The antibody in this study covers a surface made mostly of β-strands and their connecting loops. That surface belongs to a copper amine oxidase-like N-terminal domain-containing protein from a bioreactor metagenome, and the sequence used may be just one domain of it.

Target sequence: MLKRKIIITIGATTMTAGTDTVTLDAPAYINADSYTMLPVRAIAESFGATVTWDAASKTVTVLSGQRIISMTIGSKTMYINGTPVAMNTAAAITSDRTFLPVRDLANALGISAINWTEASGTVTLN

Starting antibody Fv: VH: QVQLQQSGAELARPGASVKLSCKASGYTFTKYWMSWVKQRTGQGLEWIGENDAKTGIAYHNEKFRGKATLTADKSSSTAYVQLSSLTSEDSAVYFCARNTKEVMFLYWGQGTLVTVSA VL: DVLMTQTPLSLPVSLGDQASISCRSSQSLLNFNGNNNLEWYLQKPGQSPKLLIYKGSNRASGVPDRFSGSGSGTDFTLKISRVEAEDLGVYYCFQYFQPSLTFGGGTKLEIK

Predicted structure:
């Protein structure tokens, strides 16, 4: 897995991935249940993962190293190598992009370091 | 037995908005998403987007974000597309189509002609 | 966006001929599960499109076996073994694997 520091701020149209600036098609946001929602493709691809979408089944699949992660829009269950993982809020489409809560996306990608900076609304992933 | 019945033709002026309907029957309306597809006269097909009547989630072709607003009314089993700020480029036939878990457009409405003229 | 290129744009045939229509995508449509997220539709004049083939090669219910889809990844082919009058119209491929789902430009199957 590509090791990078991701810095993403609520509402911003860009994020930092290592030394790169990545344009976001849809910004991170806080949903109605107060979970921080991150764009799956932008984050996953910044760690070198491959992302595919099946619009008929509404399923996003992420391949990251040996991990195959799948999530269906509207479900609170994602799968990591076929093993169900419960989420507190469902996978969602917002602004035409797929989002997951920060902790579940980090778990899916094997990211262990999450930092939240309240003053700026900024998430840092390592 | 699945049927998608679309509203009648619309004639509109530039700058106006129109709202097209697609009434569904023969299935549980909230179980499947509804897509909208545009076809200008003598031209190909363009996917506009789709939405889920159950949750209100919408997914758009980027080209139509801001142009098309997709909604649904559960009580009447009716999907809607609202087209805003109309121009001559919006003159087209608009189809609704329902997916399955394996197929994007299994069932289609008959299409609604929208004509935008000064 | 994924560019979907169909060839030819117009395909004149005699009834009973074999017809072959190509669809090429700018990116692979092959899913991790081995399925291709590629569909074929026929639109007859004045009608709504009708599904012919899904997942690249599966015939939809009620579609005659003279229609077959083949290919994988970026290159797909629709074949009609013996063209009948009811087969005339415009054929579209469609991808639903990458964001901003896209149709091919269409291939008009018509009588010579």
């Amino acid at each position: 897995m590509l090791k990078r520091k991701i810095i993403i701020t609520i509402g911003a149209t860009t994020m930092t991935a290592g030394t790169d600036t990545v344009t976001l098609d849809a910004p991170a946001y806080i949903n109605a249940d107060s979970y921080t929602m991150l764009p799956v493709r932008a984050i996953a691809e910044s760690f070198g993962a491959t992302v595919t979408w099946d619009a008929a089944s509404k399923t996003v699949t992420v391949l990251s190293g040996q991990r195959i992660i799948s999530m269906t829009i509207g479900s609170k269950t994602m799968y990591i190598n076929g093993t169900p993982v419960a989420m507190n809020t469902a996978a969602a489409i917002t602004s035409d992009r797929t989002f997951l809560p920060v902790r579940d996306l980090a778990n899916a990608l094997g990211i262990s370091a999450i930092n939240w900076t309240e003053a700026s609304g900024t998430v840092t992933l390592n | 037995q699945v049927q998608l019945q679309q509203s009648g033709a619309e004639l509109a002026r530039p700058g106006a908005s129109v709202k097209l309907s697609c009434k569904a029957s023969g299935y549980t309306f909230t179980k499947y998403w509804m897509s909208w597809v545009k076809q200008r006269t003598g031209q190909g097909l363009e996917w506009i987007g789709e939405n889920d009547a159950k949750t209100g989630i919408a997914y758009h072709n980027e080209k139509f974000r801001g142009k098309a607003t997709l909604t649904a009314d559960k009580s009447s089993s009716t999907a809607y597309v609202q087209l805003s700020s109309l121009t001559s480029e919006d003159s087209a036939v608009y189809f609704c189509a329902r997916n399955t878990k394996e197929v994007m457009f299994l069932y289609w409405g008959q299409g609604t002609l929208v004509t935008v003229s000064a | 966006d994924v560019l979907m290129t169909q060839t030819p744009l117009s395909l004149p045939v005699s009834l009973g001929d074999q017809a072959s229509i190509s669809c090429r995508s700018s990116q692979s449509l092959l899913n991790f599960n081995g399925n291709n997220n590629l569909e074929w539709y026929l639109q007859k004049p004045g009608q709504s499109p009708k599904l012919l083939i899904y997942k690249g090669s599966n015939r939809a219910s009620g579609v005659p076996d003279r229609f077959s889809g083949s290919g994988s990844g970026t290159d797909f082919t629709l074949k009609i073994s013996r063209v009948e009058a009811e087969d005339l119209g415009v054929y579209y491929c469609f991808q639903y694997f990458q964001p901003s789902l896209t149709f091919g430009g269409g291939t008009k199957l018509e009588i010579k």

All structures and binding effects here are computed, and none is measured. Numbering is sequential along each chain, rather than following an antibody scheme. Antibody residues are marked heavy-chain or light-chain, and their contact partners belong to the target. Each step mutates the best design so far, called the template, and is compared with it.

## Step 1: Two CDR-L3 positions

What happens when light-chain Y96M and P99L are made together?

Result: Predicted binding is improved, and both mutations enter the template. Light-chain Met96 keeps the tyrosine's backbone hydrogen bond with Ala55 and its contact with Ala55 and Ala56, though it no longer rests against Asp54. Light-chain Pro99 lies against Arg41, whereas leucine reaches Trp53 and Arg97, plausibly giving the target's indole ring a hydrophobic partner. Light-chain Asn31 and Asn37 also gain hydrogen bonds to Thr52 and the Trp53 backbone, respectively. Neither mutation can be credited alone.

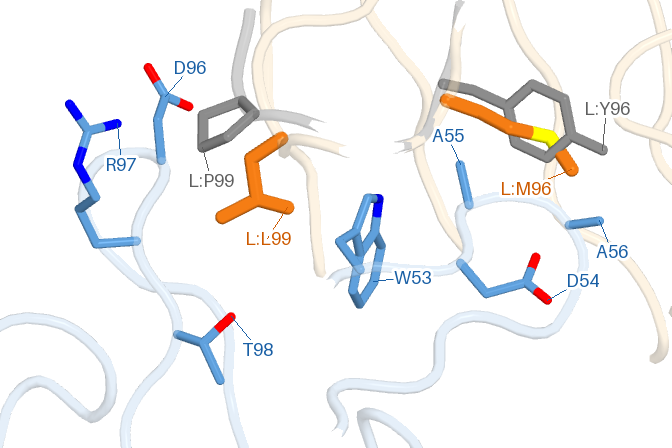
Light-chain Y96M and P99L near target Trp53, Ala55, Ala56 and Arg97, with old side chains in gray, new ones in orange and target residues in blue. Only one of the repeated predictions is pictured each time, with dashes for its possible hydrogen bonds; the text counts only contacts that most of the models share.

## Step 2: An isoleucine in CDR-H2

How does heavy-chain I57Q affect the design?

Result: The modelled interaction gets stronger, so the mutation is kept. In the template, the isoleucine touches Ile73. Glutamine instead lies against Ala92 and hydrogen bonds to the backbone of Ile93. Its amide probably helps by satisfying a backbone group that a hydrocarbon side chain cannot. Light-chain Leu99 also gains contact with Thr98.

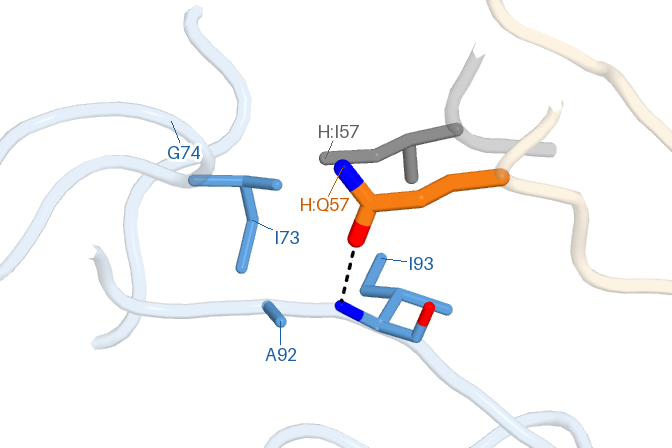
Heavy-chain I57Q with target Ile73, Ala92 and Ile93.

## Step 3: CDR-L1 and CDR-L3

What follows from combining light-chain F32L and L101F?

Result: The pair is predicted to be very damaging and is dropped. Light-chain Leu32 covers the same patch as phenylalanine (Thr50, Thr52, Thr61 and Leu63), adding Val62 and a backbone hydrogen bond to Thr52. Light-chain Phe101 touches Trp53 as well as the leucine's partner, Ala55. However, hydrogen bonds vanish from heavy-chain Tyr59 and light-chain Asn37 to Trp53, and from light-chain Met96 to Ala55. The larger ring may crowd this region, although the two mutations are not separated.

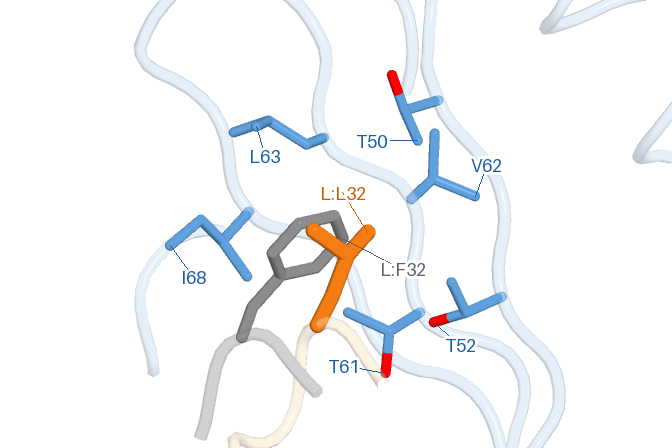
Light-chain F32L with target Thr50, Thr52, Thr61, Val62 and Leu63.

## Step 4: CDR-H2 and CDR-H3

How do heavy-chain Y59L and N99K fare together?

Result: This is a much poorer predicted binder, and the template stands. Heavy-chain Leu59 still meets Ile93 and Asp96 but loses the tyrosine's hydrogen bond and packing with Trp53. Heavy-chain Lys99 trades the asparagine's hydrogen bond to the Ala56 backbone for one to the Ala55 backbone, and brings a positive charge close to Lys58. Either the repulsion or the lost Trp53 contact could be responsible.

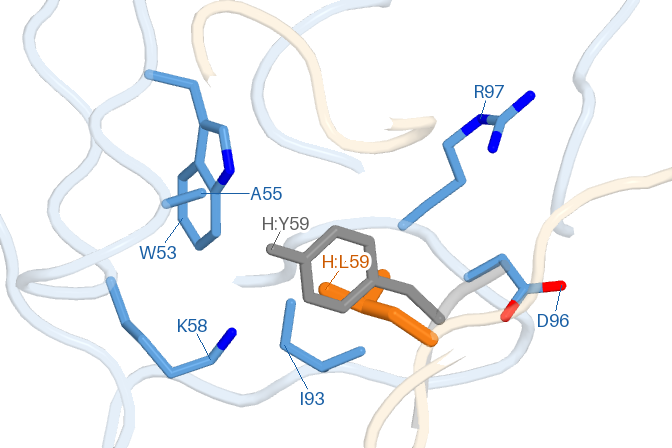
Heavy-chain Y59L with target Trp53, Ile93 and Asp96.

## Step 5: A phenylalanine in CDR-L3

What does light-chain F97N do?

Result: Predicted binding is improved, and the mutation joins the template. Asparagine touches Thr52 and pairs its backbone with that of Trp53, just as phenylalanine does. The gains appear in CDR-L1: light-chain Asn31 hydrogen bonds to the Trp53 backbone, while light-chain Phe32 adds contact with Val51 and a backbone hydrogen bond to Thr52. A smaller, polar neighbor may let that loop settle against the target strand.

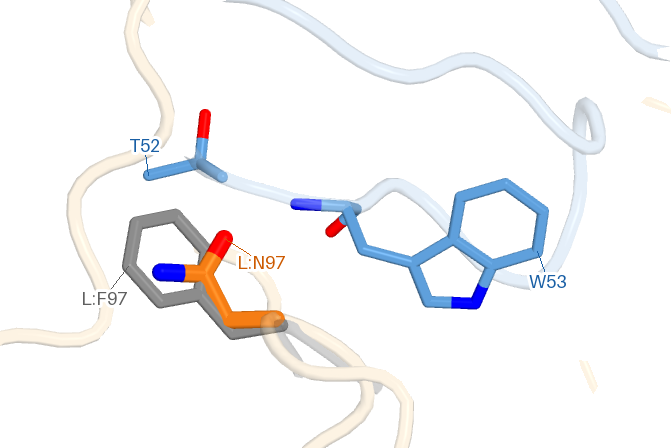
Light-chain F97N with target Thr52 and Trp53.

## Step 6: Two heavy-chain loops

What if heavy-chain Y59L is paired with heavy-chain V103E in CDR-H3?

Result: Predicted binding is essentially unchanged, and neither mutation is adopted. Heavy-chain Leu59 cannot make the hydrogen bond to Trp53, but here it stays against Trp53, Ile93 and Asp96. Heavy-chain position 103 only grazes Ala56, whether it is valine or glutamate. The tyrosine's hydroxyl thus seems dispensable, which points toward N99K as the problem in step 4 without proving it.

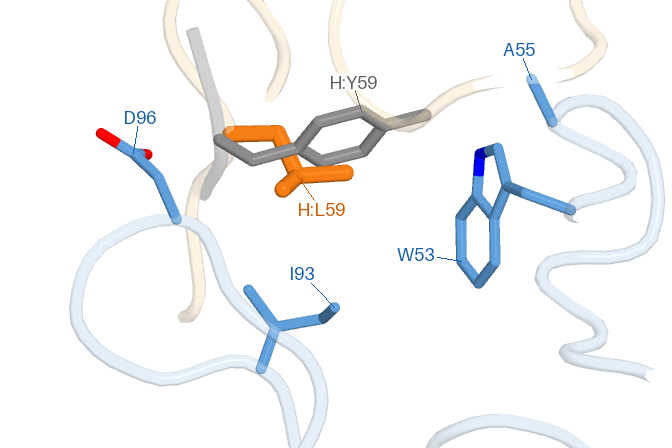
Heavy-chain Y59L with target Trp53, Ala55, Ile93 and Asp96.

## Step 7: An asparagine in CDR-L3

How does light-chain N97V compare with the template?

Result: The modelled interaction gets weaker, so asparagine stays. Valine preserves the Thr52 contact and the backbone pairing with Trp53. Nearby, though, light-chain Phe32 loses its backbone hydrogen bond to Thr52, and light-chain Asn33 loses one to Asp54. Small size alone is apparently not enough, and asparagine's polarity or unbranched β-carbon may suit the local loop shape better.

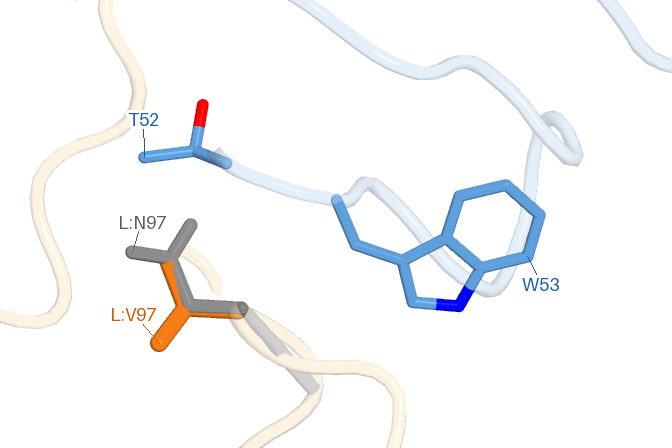
Light-chain N97V with target Thr52 and Trp53.

## Step 8: CDR-H2 and CDR-L3

What is the effect of heavy-chain A58S together with light-chain L101F?

Result: The combination is predicted to be severely harmful and is discarded. In the template, heavy-chain Ala58 only brushes Ile93 and Asp96, and light-chain Leu101 rests on Ala55. The mutant yields no reliable model of the complex, so its contacts cannot be read. L101F is shared with step 3, making bulk beside Ala55 a suspect, but it is not isolated in either step.

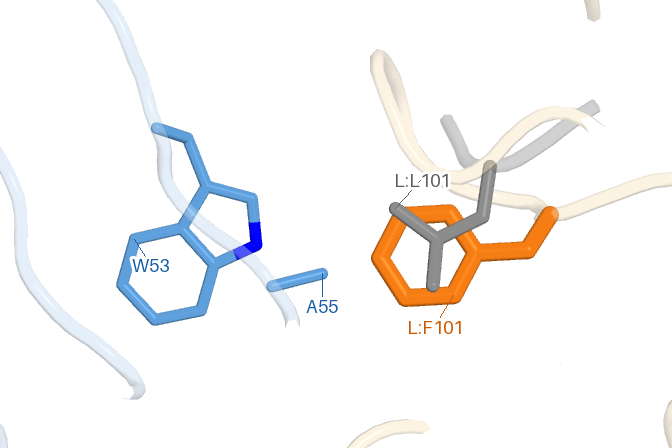
Light-chain L101F with target Trp53 and Ala55.

## Step 9: A tyrosine in CDR-H2

What comes of heavy-chain Y59R?

Result: Predicted binding is greatly reduced, and tyrosine is retained. Arginine still touches Trp53 and Ile93, but loses the hydrogen bond to Trp53 and the contact with Asp96, forming no salt bridge with that aspartate. Since leucine is accommodated in step 6, the likelier problem is a long, charged side chain between hydrophobic target residues.

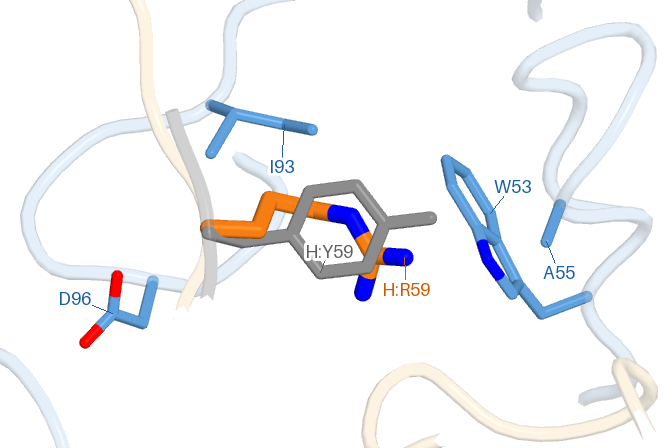
Heavy-chain Y59R with target Trp53, Ile93 and Asp96.

## Step 10: An asparagine in CDR-L1

How does the design respond to light-chain N37D?

Result: The modelled interaction gets much weaker, and the mutation is rejected. Asparagine hydrogen bonds to the Trp53 backbone. Aspartate has nearly the same shape, but lacks the amide donor and puts a negative charge beside Asp54. Repulsion probably unsettles the loop, since light-chain Phe32 and Asn33 also lose their hydrogen bonds to Thr52 and Asp54.

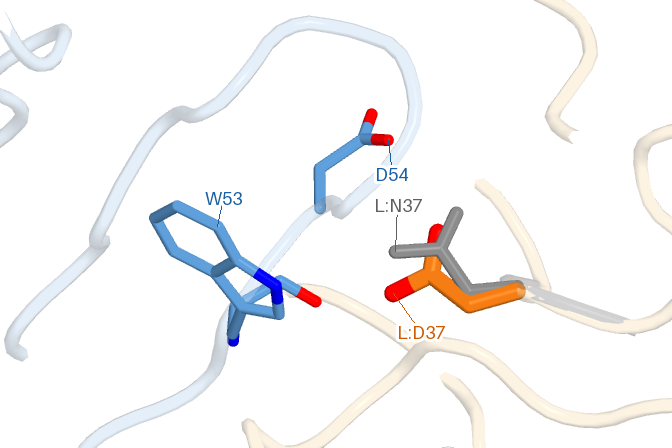
Light-chain N37D with target Trp53 and Asp54.

## Step 11: An asparagine in CDR-H3

What does heavy-chain N99W do to the interface?

Result: It gives a poorer predicted binder, so the template holds. Asparagine hydrogen bonds to the Ala56 backbone, while tryptophan bonds to the backbones of both Ala55 and Ala56 and lies against Ala56 and Lys58. Yet heavy-chain Glu50 loses its packing against Lys58, and light-chain Phe32 loses its Val51 contact and Thr52 hydrogen bond. The bulky ring may shift the whole antibody, costing more than it gains locally.

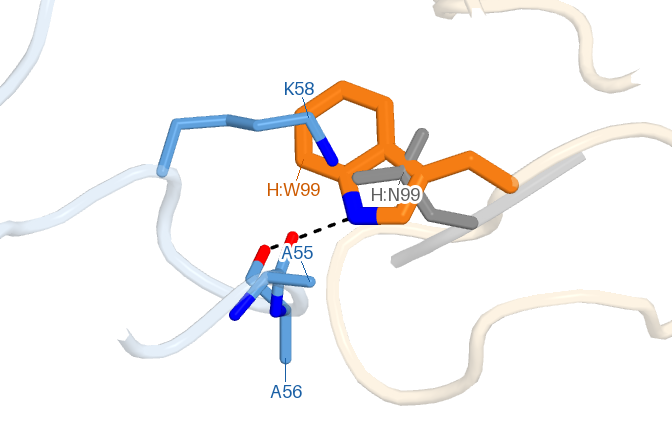
Heavy-chain N99W with target Ala55, Ala56 and Lys58.

## Step 12: A leucine in CDR-L3

What happens with light-chain L99V?

Result: The mutation is predicted to be highly damaging, and leucine remains. Leucine spans Trp53, Arg97 and Thr98, but the shorter valine reaches only Trp53. Heavy-chain Tyr59 also switches its hydrogen bond from Trp53 to Thr98. Hydrophobic character alone seems insufficient here without the length to fill the space.

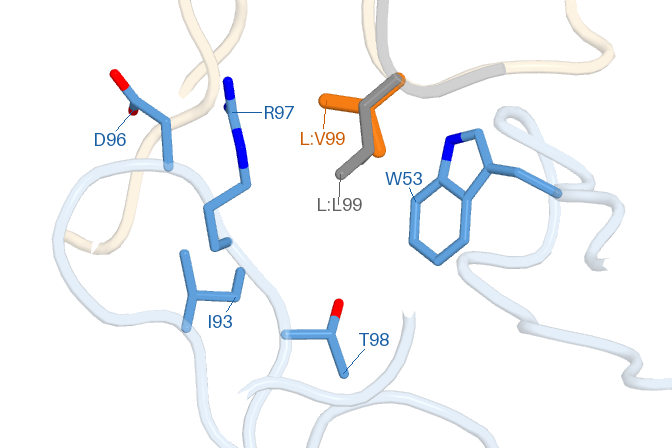
Light-chain L99V with target Trp53, Arg97 and Thr98.

## Step 13: A phenylalanine in CDR-L1

How does light-chain F32S fare?

Result: It is predicted to be tolerated, with no clear gain, so the template keeps phenylalanine. The ring covers Thr50, Val51, Thr52, Thr61, Val62 and Leu63. Serine gives up most of this packing but still touches Thr61, keeps the backbone hydrogen bond to Thr52 and adds a side-chain bond to the same residue. On this threonine-rich patch, a well-placed hydroxyl may make up for lost surface.

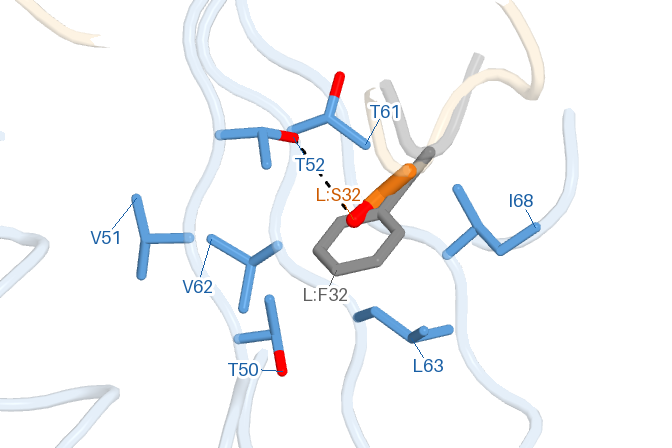
Light-chain F32S with target Thr50, Thr52, Thr61 and Leu63.

## Step 14: A threonine in CDR-H3

What is the outcome of heavy-chain T100I?

Result: Predicted binding is about the same, and the mutation is not carried forward. Both threonine and isoleucine make only glancing contact with Ala56, so the added hydrophobic surface probably has little to act on.

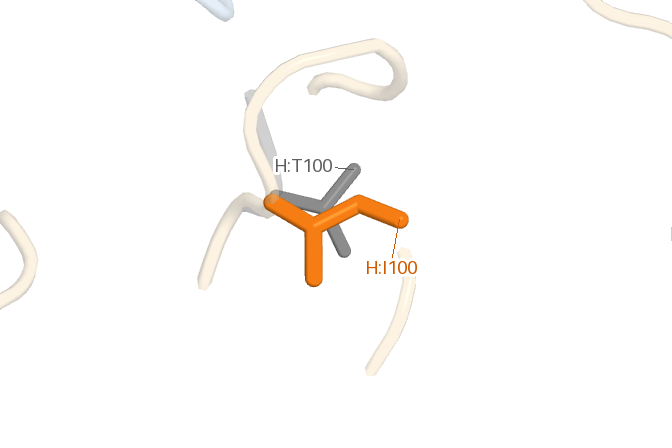
Heavy-chain T100I, with no target residue close enough to be drawn.

## Step 15: Light-chain position 97

What does light-chain N97W bring about?

Result: Predicted binding is sharply reduced, leaving the template as it is. Tryptophan still touches Thr52, but the backbone pairing with Trp53 is gone. Heavy-chain Tyr59 and light-chain Asn31 lose their hydrogen bonds to Trp53 too. Phenylalanine, valine and asparagine all allow the pairing, which suggests that the indole is too large to let the backbones meet.

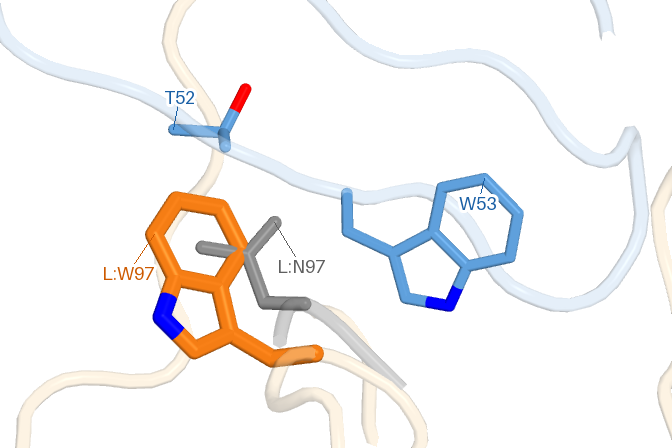
Light-chain N97W with target Thr52 and Trp53.

## Step 16: Light-chain position 31

How does light-chain N31L, in CDR-L1, affect the design?

Result: It is predicted to be harmful and is set aside. Asparagine lies against Thr52 and hydrogen bonds to both that residue and the Trp53 backbone. Leucine, similar in size but nonpolar, only skims Thr52, Trp53 and Asp54. Light-chain Phe32 and Asn33 lose their hydrogen bonds as well, so the amide probably helps anchor the loop.

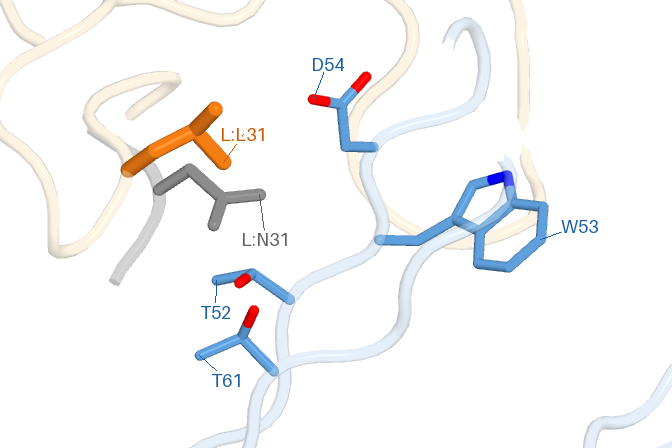
Light-chain N31L with target Thr52, Trp53 and Asp54.

## Step 17: CDR-H3 and CDR-L1

What follows when heavy-chain N99E accompanies light-chain F32K?

Result: The modelled interaction gets far weaker, and neither mutation is kept. Heavy-chain Glu99 exchanges the hydrogen bond to the Ala56 backbone for a salt bridge with Lys58. Light-chain Lys32 retains only Thr61 and Leu63 from the phenylalanine's patch and, unlike serine, loses the backbone bond to Thr52. Light-chain Asn31 loses its hydrogen bonds to Thr52 and Trp53, and heavy-chain Tyr59 its bond to Trp53. These losses appear to outweigh the salt bridge, though the blame cannot be assigned to one mutation.

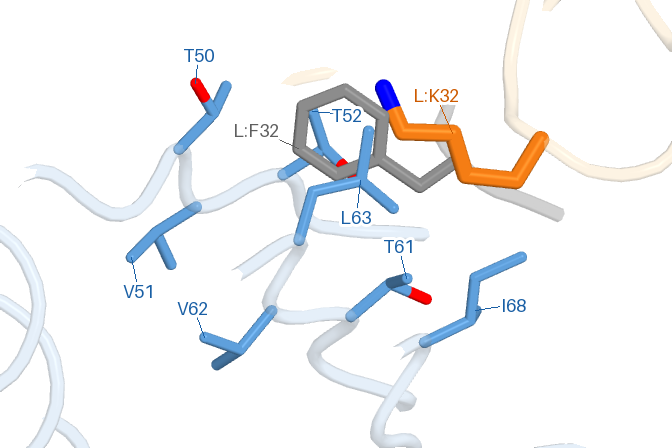
Light-chain F32K with target Thr50, Thr52, Thr61 and Leu63.

## The overall best design

The best design is the template from step 5, carrying heavy-chain I57Q and light-chain Y96M, F97N and P99L. It is a far better predicted binder than the starting antibody, and its interface is modelled with confidence.

Final sequence: VH: QVQLQQSGAELARPGASVKLSCKASGYTFTKYWMSWVKQRTGQGLEWIGENDAKTGQAYHNEKFRGKATLTADKSSSTAYVQLSSLTSEDSAVYFCARNTKEVMFLYWGQGTLVTVSA VL: DVLMTQTPLSLPVSLGDQASISCRSSQSLLNFNGNNNLEWYLQKPGQSPKLLIYKGSNRASGVPDRFSGSGSGTDFTLKISRVEAEDLGVYYCFQMNQLSLTFGGGTKLEIK

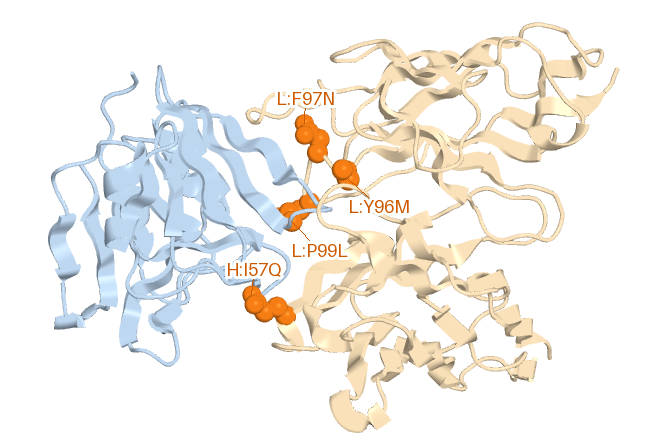
The whole final complex, with the target in pale blue, the antibody in pale orange and the side chains that differ from the start as orange spheres.

## What this target wants

The predictions favor a binder that hydrogen bonds along the target's Thr52 to Ala56 segment. Light-chain Asn31 and Asn37 supply neutral amides, while light-chain positions 96 and 97 pair with the target backbone. Asparagine is the best residue tried at light-chain 97. Light-chain 32 accepts phenylalanine or serine, both of which keep the backbone bond to Thr52.

Around Trp53, the models favor leucine's reach at light-chain 99 and an uncharged packing residue at heavy-chain 59, either tyrosine or apparently leucine. Glutamine at heavy-chain 57 adds a bond to the Ile93 backbone, and asparagine is the best supported choice at heavy-chain 99. The salt bridges from heavy-chain Glu50 to Lys58 and heavy-chain Arg65 to Asp96 are present in both the starting and final designs, but are not tested by mutation.

The predictions disfavor negative charge beside Asp54, arginine at heavy-chain 59, leucine at light-chain 31, valine at light-chain 97 or 99, and tryptophan at light-chain 97 or heavy-chain 99. Phenylalanine at light-chain 101 and charged residues at heavy-chain 99 or light-chain 32 are suspect, though seen only in combinations. Above all, the models favor keeping the hydrogen bonds around Thr52 and Trp53 over adding contacts that disturb them.